Q: The target is a DUF1330 domain-containing protein from Burkholderia anthina, and the binder is an 86-residue minibinder. How does the starting design sit on it?
Target sequence: MSAYVIAIRECTKSQPDLERYWANVRKSFDGRSCKIVARHGSVEAVEGAQPESVIILEFPTMEEAQDWYRSPLYQEVLQYRLAGATYRVLIAEGLEIPIQGATLP
Starting binder sequence: MSLREIAEQLLEEFVPMAKKFAEEEMSYEEEENLIKEKAKELGVDEEKMLDIYYAAHMYLADISAGEATEEMKEEVIQEHVKELNQ

Structure prediction before any mutation:
Amino acid sequence: MSAYVIAIRECTKSQPDLERYWANVRKSFDGRSCKIVARHGSVEAVEGAQPESVIILEFPTMEEAQDWYRSPLYQEVLQYRLAGATYRVLIAEGLEIPIQGATLP
Amino acid sequence: MSLREIAEQLLEEFVPMAKKFAEEEMSYEEEENLIKEKAKELGVDEEKMLDIYYAAHMYLADISAGEATEEMKEEVIQEHVKELNQ
């Protein structure tokens, strides 16, 4: 079963800390299968509050998404994101992954 | 051009690029493609070019925080020279 990490940025608190997060977060994906499904696209809140941005990542399994989030490297980088903005982050179970699912290079 | 001159130009190019990415004016795919094209242009390994770019992105954060110094800038340039020299 695929899994989706849905990261909703609600309010930026520190732009420099977000920049530090973006500069370091890529290394947390090294050796992992992950596809960026949405990032830096338009977002319309059709109900509820308008967020600043939405990022959606696809992992091959729930376990792989959870392992990434809980990895020592990601948890270290996460401190920049927590200082940088308020987020709502979810890991949601998806459907069966098609045979030709994409991964990060 | 000397390696130092190339490193200086990379920093001058990559800081504004990182700023566009941070302000969501550049997609992840656009960022990756630009880095790959620069690596090809200079004949530099893509992983090393990514490391060069990420050092510039960290320097952008120092600028944004009002903490950037000439010493920090020189350190980034020296790291770029090291990466370019393999």
């Amino acid at each position: 079963m695929s899994a989706y990490v849905i990261a909703i940025r609600e309010c930026t608190k520190s732009q420099p800390d977000l920049e530090r997060y973006w500069a370091n977060v890529r290394k947390s994906f090294d050796g992992r299968s992950c596809k960026i499904v949405a990032r830096h696209g338009s977002v319309e809140a059709v109900e509820g509050a308008q967020p600043e941005s939405v990022i959606i990542l696809e992992f091959p399994t729930m376990e792989e998404a959870q392992d990434w989030y809980r990895s020592p490297l990601y948890q270290e980088v996460l401190q920049y994101r927590l200082a940088g903005a308020t987020y709502r982050v979810l890991i949601a179970e998806g459907l069966e992954i098609p045979i030709q699912g994409a991964t990060l290079p | 051009m000397s390696l130092r001159e190339i490193a200086e130009q990379l920093l001058e190019e990559f800081v504004p690029m990182a700023k566009k990415f941070a302000e969501e004016e550049m997609s992840y795919e656009e960022e990756e493609n630009l880095i790959k094209e620069k690596a090809k242009e200079l004949g530099v390994d893509e992983e090393k070019m990514l490391d060069i770019y990420y050092a510039a992105h960290m320097y952008l954060a120092d600028i944004s925080a009002g903490e950037a110094t000439e010493e920090m800038k020189e350190e980034v340039i020296q790291e770029h020279v090291k990466e370019l020299n393999q």

A: The binder lies mainly along one target helix, the stretch from Q15 to K27, and also reaches target residues R9, I36, R39 and H40. Its helix 3 carries most of the contact. There, binder residues H57, M58, L60, A61 and A65 pack against the target helix, S64 hydrogen-bonds to target E19, and D51 and D62 form salt bridges with target K27 and R20. Binder F21, E24 and Y28 cover the edge near R39 and H40. All of this, structures and outcomes alike, comes from computational models; nothing here has been tested at the bench.

Q: Binder E67 sits in the loop after helix 3, in a salt bridge with target R20. What does E67L do?

A: This variant is expected to hurt, and badly, so E67 stays. The model no longer places the binder reliably, so there are no new contacts to read. One likely factor is that leucine has no charge to offer the arginine.

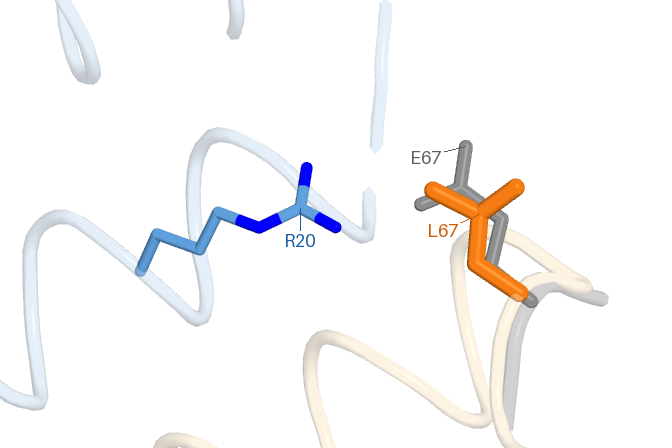
E67L on the binder, laid onto the parent sequence's pose, with target R20. Throughout, dashed lines are the polar contacts of just the one model drawn; some don't hold up in repeat predictions, and the text doesn't count them.

Q: Next is S64T, on helix 3. The serine packs on target P16 and hydrogen-bonds to target E19. What changes?

A: The variant comes out ahead in the prediction, and T64 is carried forward. Threonine keeps the hydrogen bond to E19 and now packs on Q15, P16 and E19. The extra methyl group probably adds contact without costing the polar one.

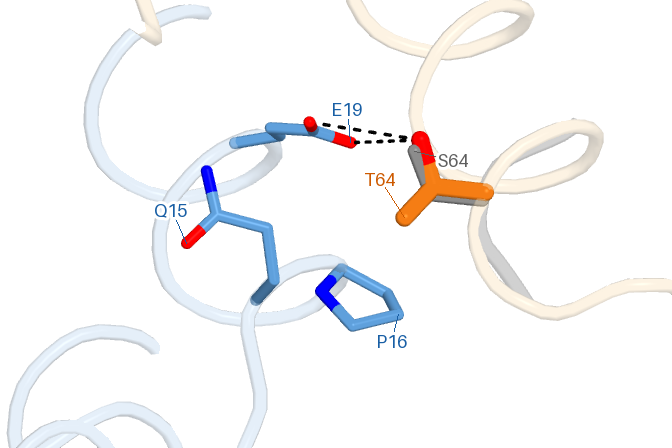
S64T on the binder, with target Q15, P16 and E19.

Q: What about E24Q? That loop glutamate forms a salt bridge with target R9, and its backbone hydrogen-bonds to target H40.

A: The prediction puts it level with the parent sequence, so E24 is kept. Q24 still packs on H40, but the salt bridge and the backbone hydrogen bond are both gone. Since losing them costs so little, neither seems to matter much to the predicted binding.

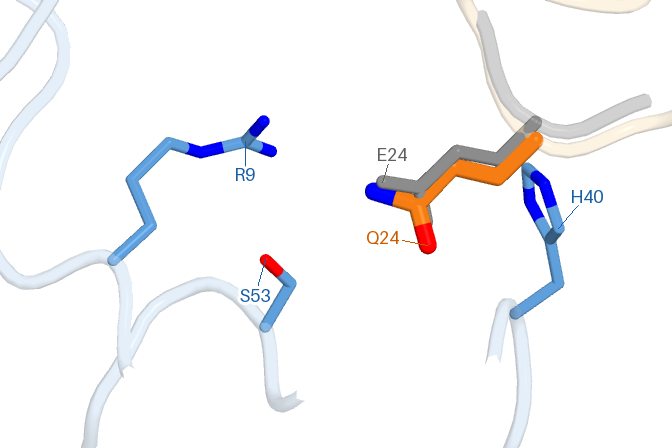
E24Q on the binder, with target R9 and H40.

Q: Binder A61, on helix 3, packs on target P16 and R20. What happens with A61W?

A: It is expected to hurt severely, and the alanine remains. The model loses any dependable placement of the binder. The plainest inference is size: tryptophan is far bulkier than alanine, and this position lies close against the target helix.

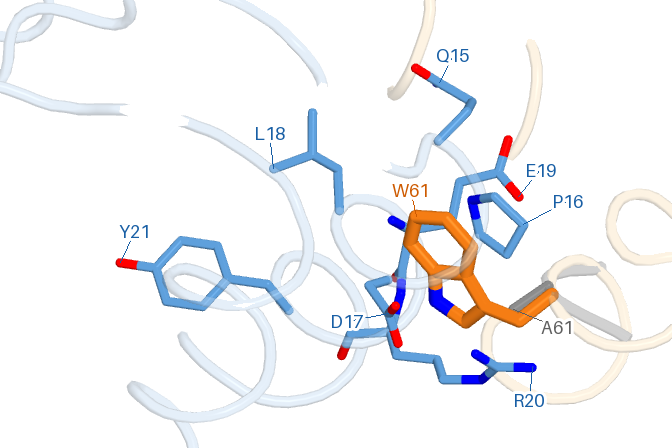
A61W on the binder, laid onto the parent sequence's pose, with target P16, E19 and R20 among the residues drawn.

Q: H57 is also on helix 3, against target E19, W22 and A23. How does H57F compare?

A: It comes out far ahead in the prediction, and F57 joins the parent sequence. The phenylalanine touches the same three residues, so the gain is not a matter of new neighbors. A nonpolar ring probably suits the surface of W22 and A23 better than the more polar histidine.

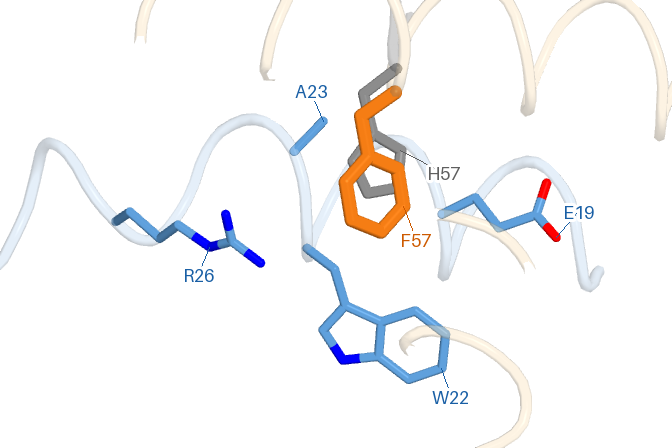
H57F on the binder, with target E19, W22, A23 and R26.

Q: Binder L60 packs on target E19. What does L60D do?

A: This substitution is expected to hurt, so L60 is retained. It sets an aspartate near E19, and two negative charges side by side should repel. Contacts elsewhere go too: binder F21 no longer packs on W22, nor A61 on P16.

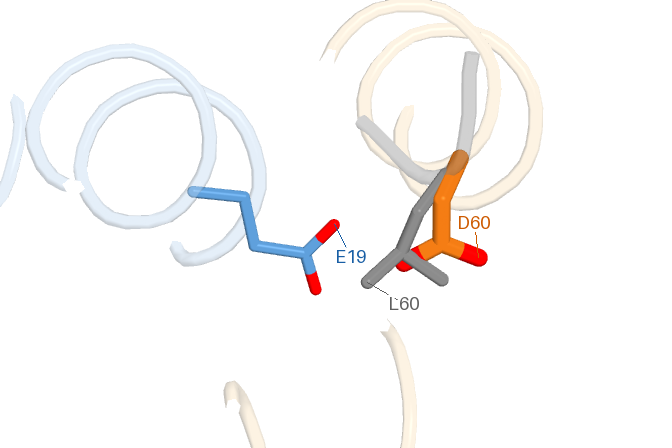
L60D on the binder, with target E19.

Q: Y53 is on helix 3 but has no steady contact with the target. Does Y53S matter?

A: It comes out behind in the prediction, and the tyrosine stays. S53 has no steady target contact either. Nearby, binder Y54 gains packing on target K27 while Y28 loses its packing on R39. These shifts don't clearly explain the result, and the reason stays open.

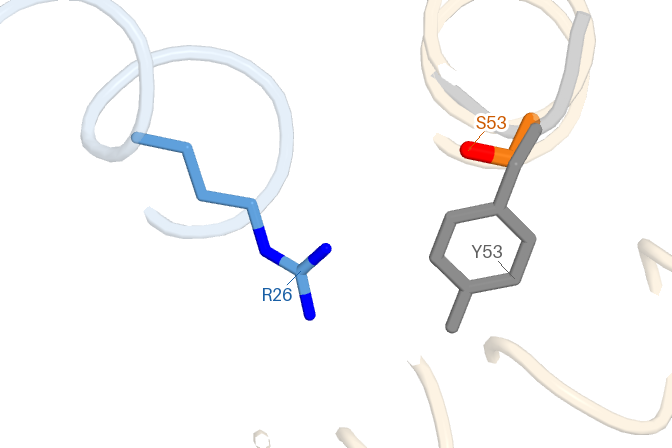
Y53S on the binder, with target R26.

Q: Position 57 again, now F57L. Is the aromatic ring needed?

A: Apparently not: the variant is predicted to do about as well as the parent sequence, though F57 is the one kept. Leucine packs on the same E19, W22 and A23. Binder E47 also gains a salt bridge with target R26, and L50 packs on R26, without a visible benefit overall. A sizeable nonpolar side chain seems to be what counts here, rather than aromaticity.

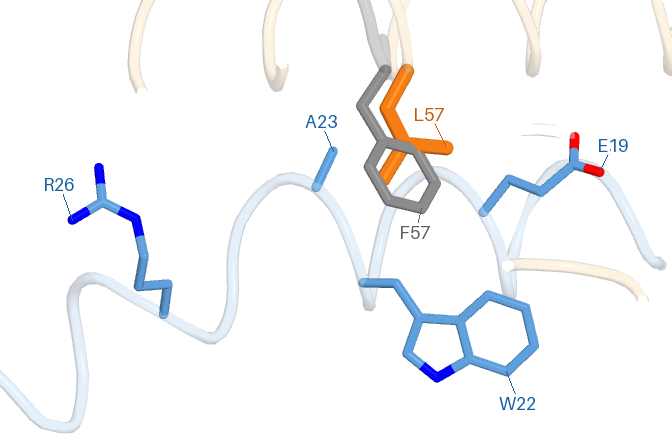
F57L on the binder, with target E19, W22, A23 and R26.

Q: And A61L, a smaller step up from alanine than tryptophan?

A: It is still expected to hurt severely, and A61 is unchanged. Again the model finds no placement it can stand behind. Leucine's extra bulk is the likely problem, which fits the tryptophan result.

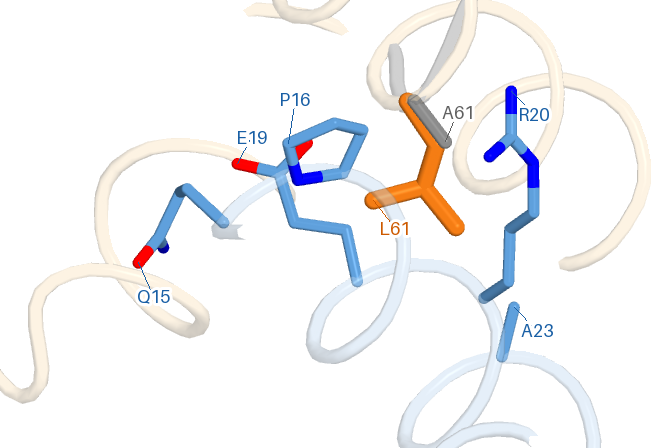
A61L on the binder, laid onto the parent sequence's pose, with target P16, E19, R20 and A23 among the residues drawn.

Q: L60Q puts a polar but uncharged side chain beside target E19. How does that go?

A: It comes out behind in the prediction, so leucine holds the position. Q60 does gain a hydrogen bond to E19, and binder A61 now packs on E19, but F21 loses W22 and A61 loses P16. With no charge clash to blame this time, leucine's nonpolar character itself seems to be worth something here.

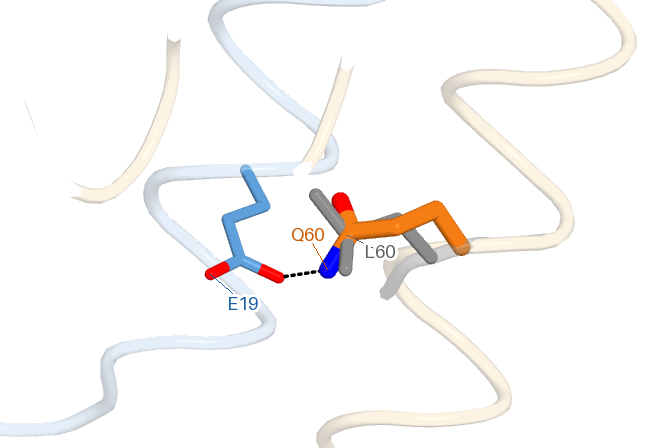
L60Q on the binder, with target E19.

Q: Binder Y54, on helix 3, packs on target R26 in the parent sequence. What does Y54I do?

A: The variant is expected to help, and I54 is carried forward. Isoleucine packs on A23 and K27 instead, while binder L50 takes up packing on R26. A compact nonpolar side chain probably suits A23 well, with the arginine still covered by a neighbor.

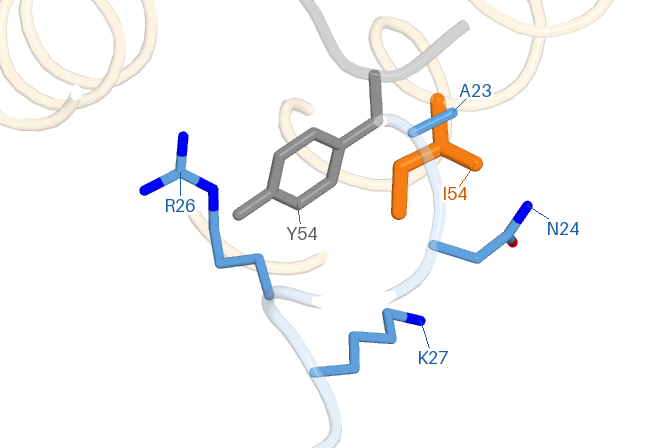
Y54I on the binder, with target A23, N24, R26 and K27.

Q: M58 packs on target R20 and A23 from helix 3. What about M58R?

A: It comes out behind in the prediction, and M58 stays. R58 gains a hydrogen bond to N24 but brings a positive charge close to target K27, where repulsion is likely. Around it, binder F21 gains H40 and A61 gains E19, while Y28 loses R39, L50 loses R26 and I54 loses A23.

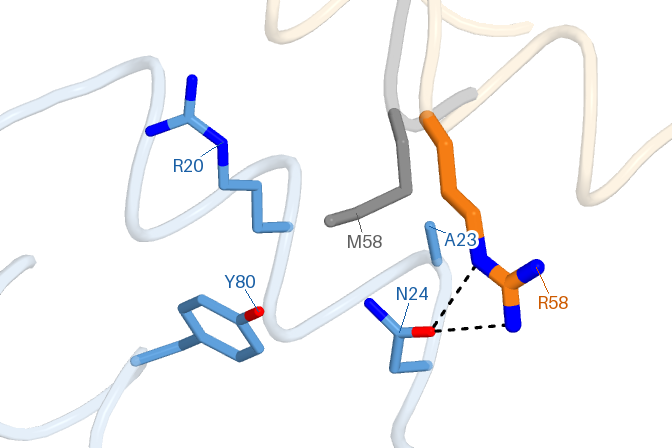
M58R on the binder, with target R20, A23, N24 and Y80.

Q: A61P adds much less bulk than leucine or tryptophan. Does that rescue position 61?

A: No, it is expected to hurt severely, and alanine is kept once more. P61 packs on P16 and R20 as before and adds E19, though binder I54 loses A23. Contact is therefore not what it lacks; proline fits poorly within a helix, which is a likelier cause.

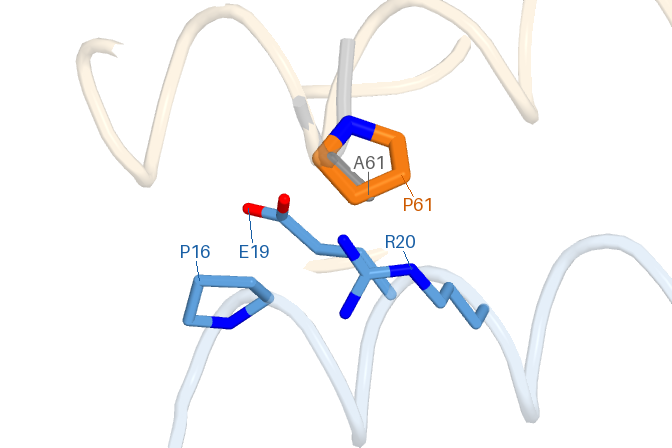
A61P on the binder, with target P16, E19 and R20.

Q: Binder Y28, on helix 2, packs on target I36 and R39. What does Y28E change?

A: Very little in the predicted outcome, which matches the parent sequence, so Y28 remains. E28 still packs on I36 and swaps its packing on R39 for a salt bridge. Opposite an arginine, an aromatic ring and an acid may serve about equally well.

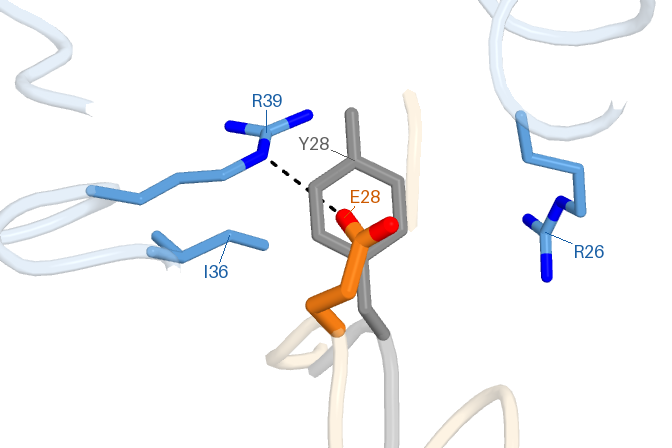
Y28E on the binder, with target R26, I36 and R39.

Q: Back to the loop with E67D. In the parent sequence, E67 now has only a marginal contact with target R20.

A: The prediction shows no real difference, and E67 is retained. D67, one carbon shorter, has no steady target contact, while the backbone of binder E24 regains its hydrogen bond to H40. Direct contact with R20 therefore seems dispensable, although both tolerated residues are acidic.

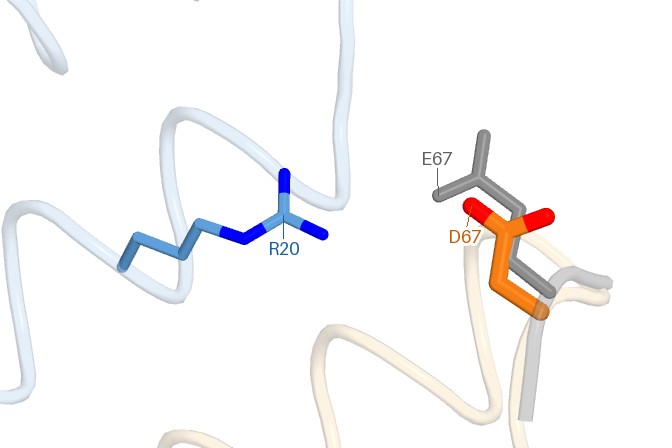
E67D on the binder, with target R20.

Q: Binder E31, on helix 2, forms a salt bridge with target R26. What does E31K do?

A: It is expected to hurt severely, and E31 stays. The model gives no trustworthy placement. Reversing the charge would set a lysine against an arginine, so repulsion is the natural inference.

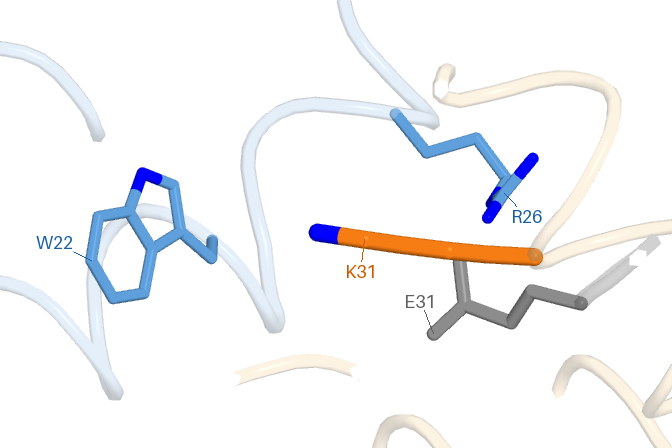
E31K on the binder, laid onto the parent sequence's pose, with target W22 and R26.

Q: Which sequence is the overall best, then?

A: It is the starting design with S64T, H57F and Y54I, and it is predicted to be far better than the start.
Final binder sequence: MSLREIAEQLLEEFVPMAKKFAEEEMSYEEEENLIKEKAKELGVDEEKMLDIYIAAFMYLADITAGEATEEMKEEVIQEHVKELNQ

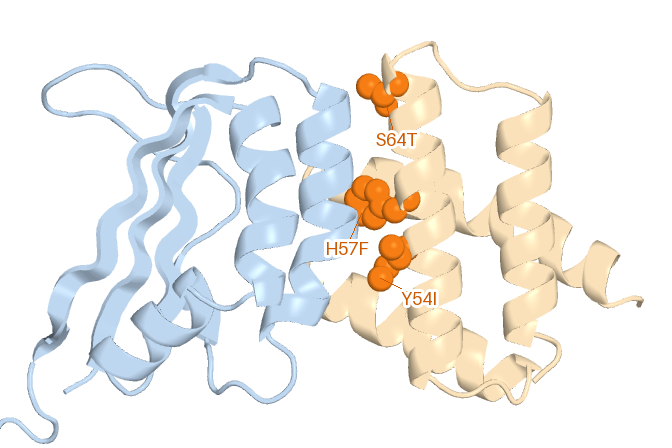
The whole final complex, target in pale blue and binder in pale orange, with the side chains that differ from the start as orange spheres.

Q: What does this target want from a binder?

A: The predictions favor a helix laid along the target's Q15–K27 helix, nonpolar where it meets W22 and A23. Position 57 wants a sizeable nonpolar side chain, phenylalanine or leucine, and position 54 does better with isoleucine than tyrosine. At 58, methionine is favored over arginine, and at 60, leucine over aspartate or glutamine, even when glutamine gains a hydrogen bond.

Position 61 should remain alanine: leucine and tryptophan are probably too large, and proline probably disturbs the helix. At 64, threonine combines packing with a hydrogen bond to E19.

The target surface is rich in arginine and lysine, so acids suit the binder's rim. E31 pairs with R26, D51 with K27 and D62 with R20, though only E31 was varied. Avoid adding positive charge near R26 or K27, or negative charge beside E19. At 67, either acid is tolerated but leucine is not.

Some positions are forgiving: 24 accepts glutamine, and 28 accepts glutamate. Tyrosine at 53 is worth keeping, though the contacts don't say why.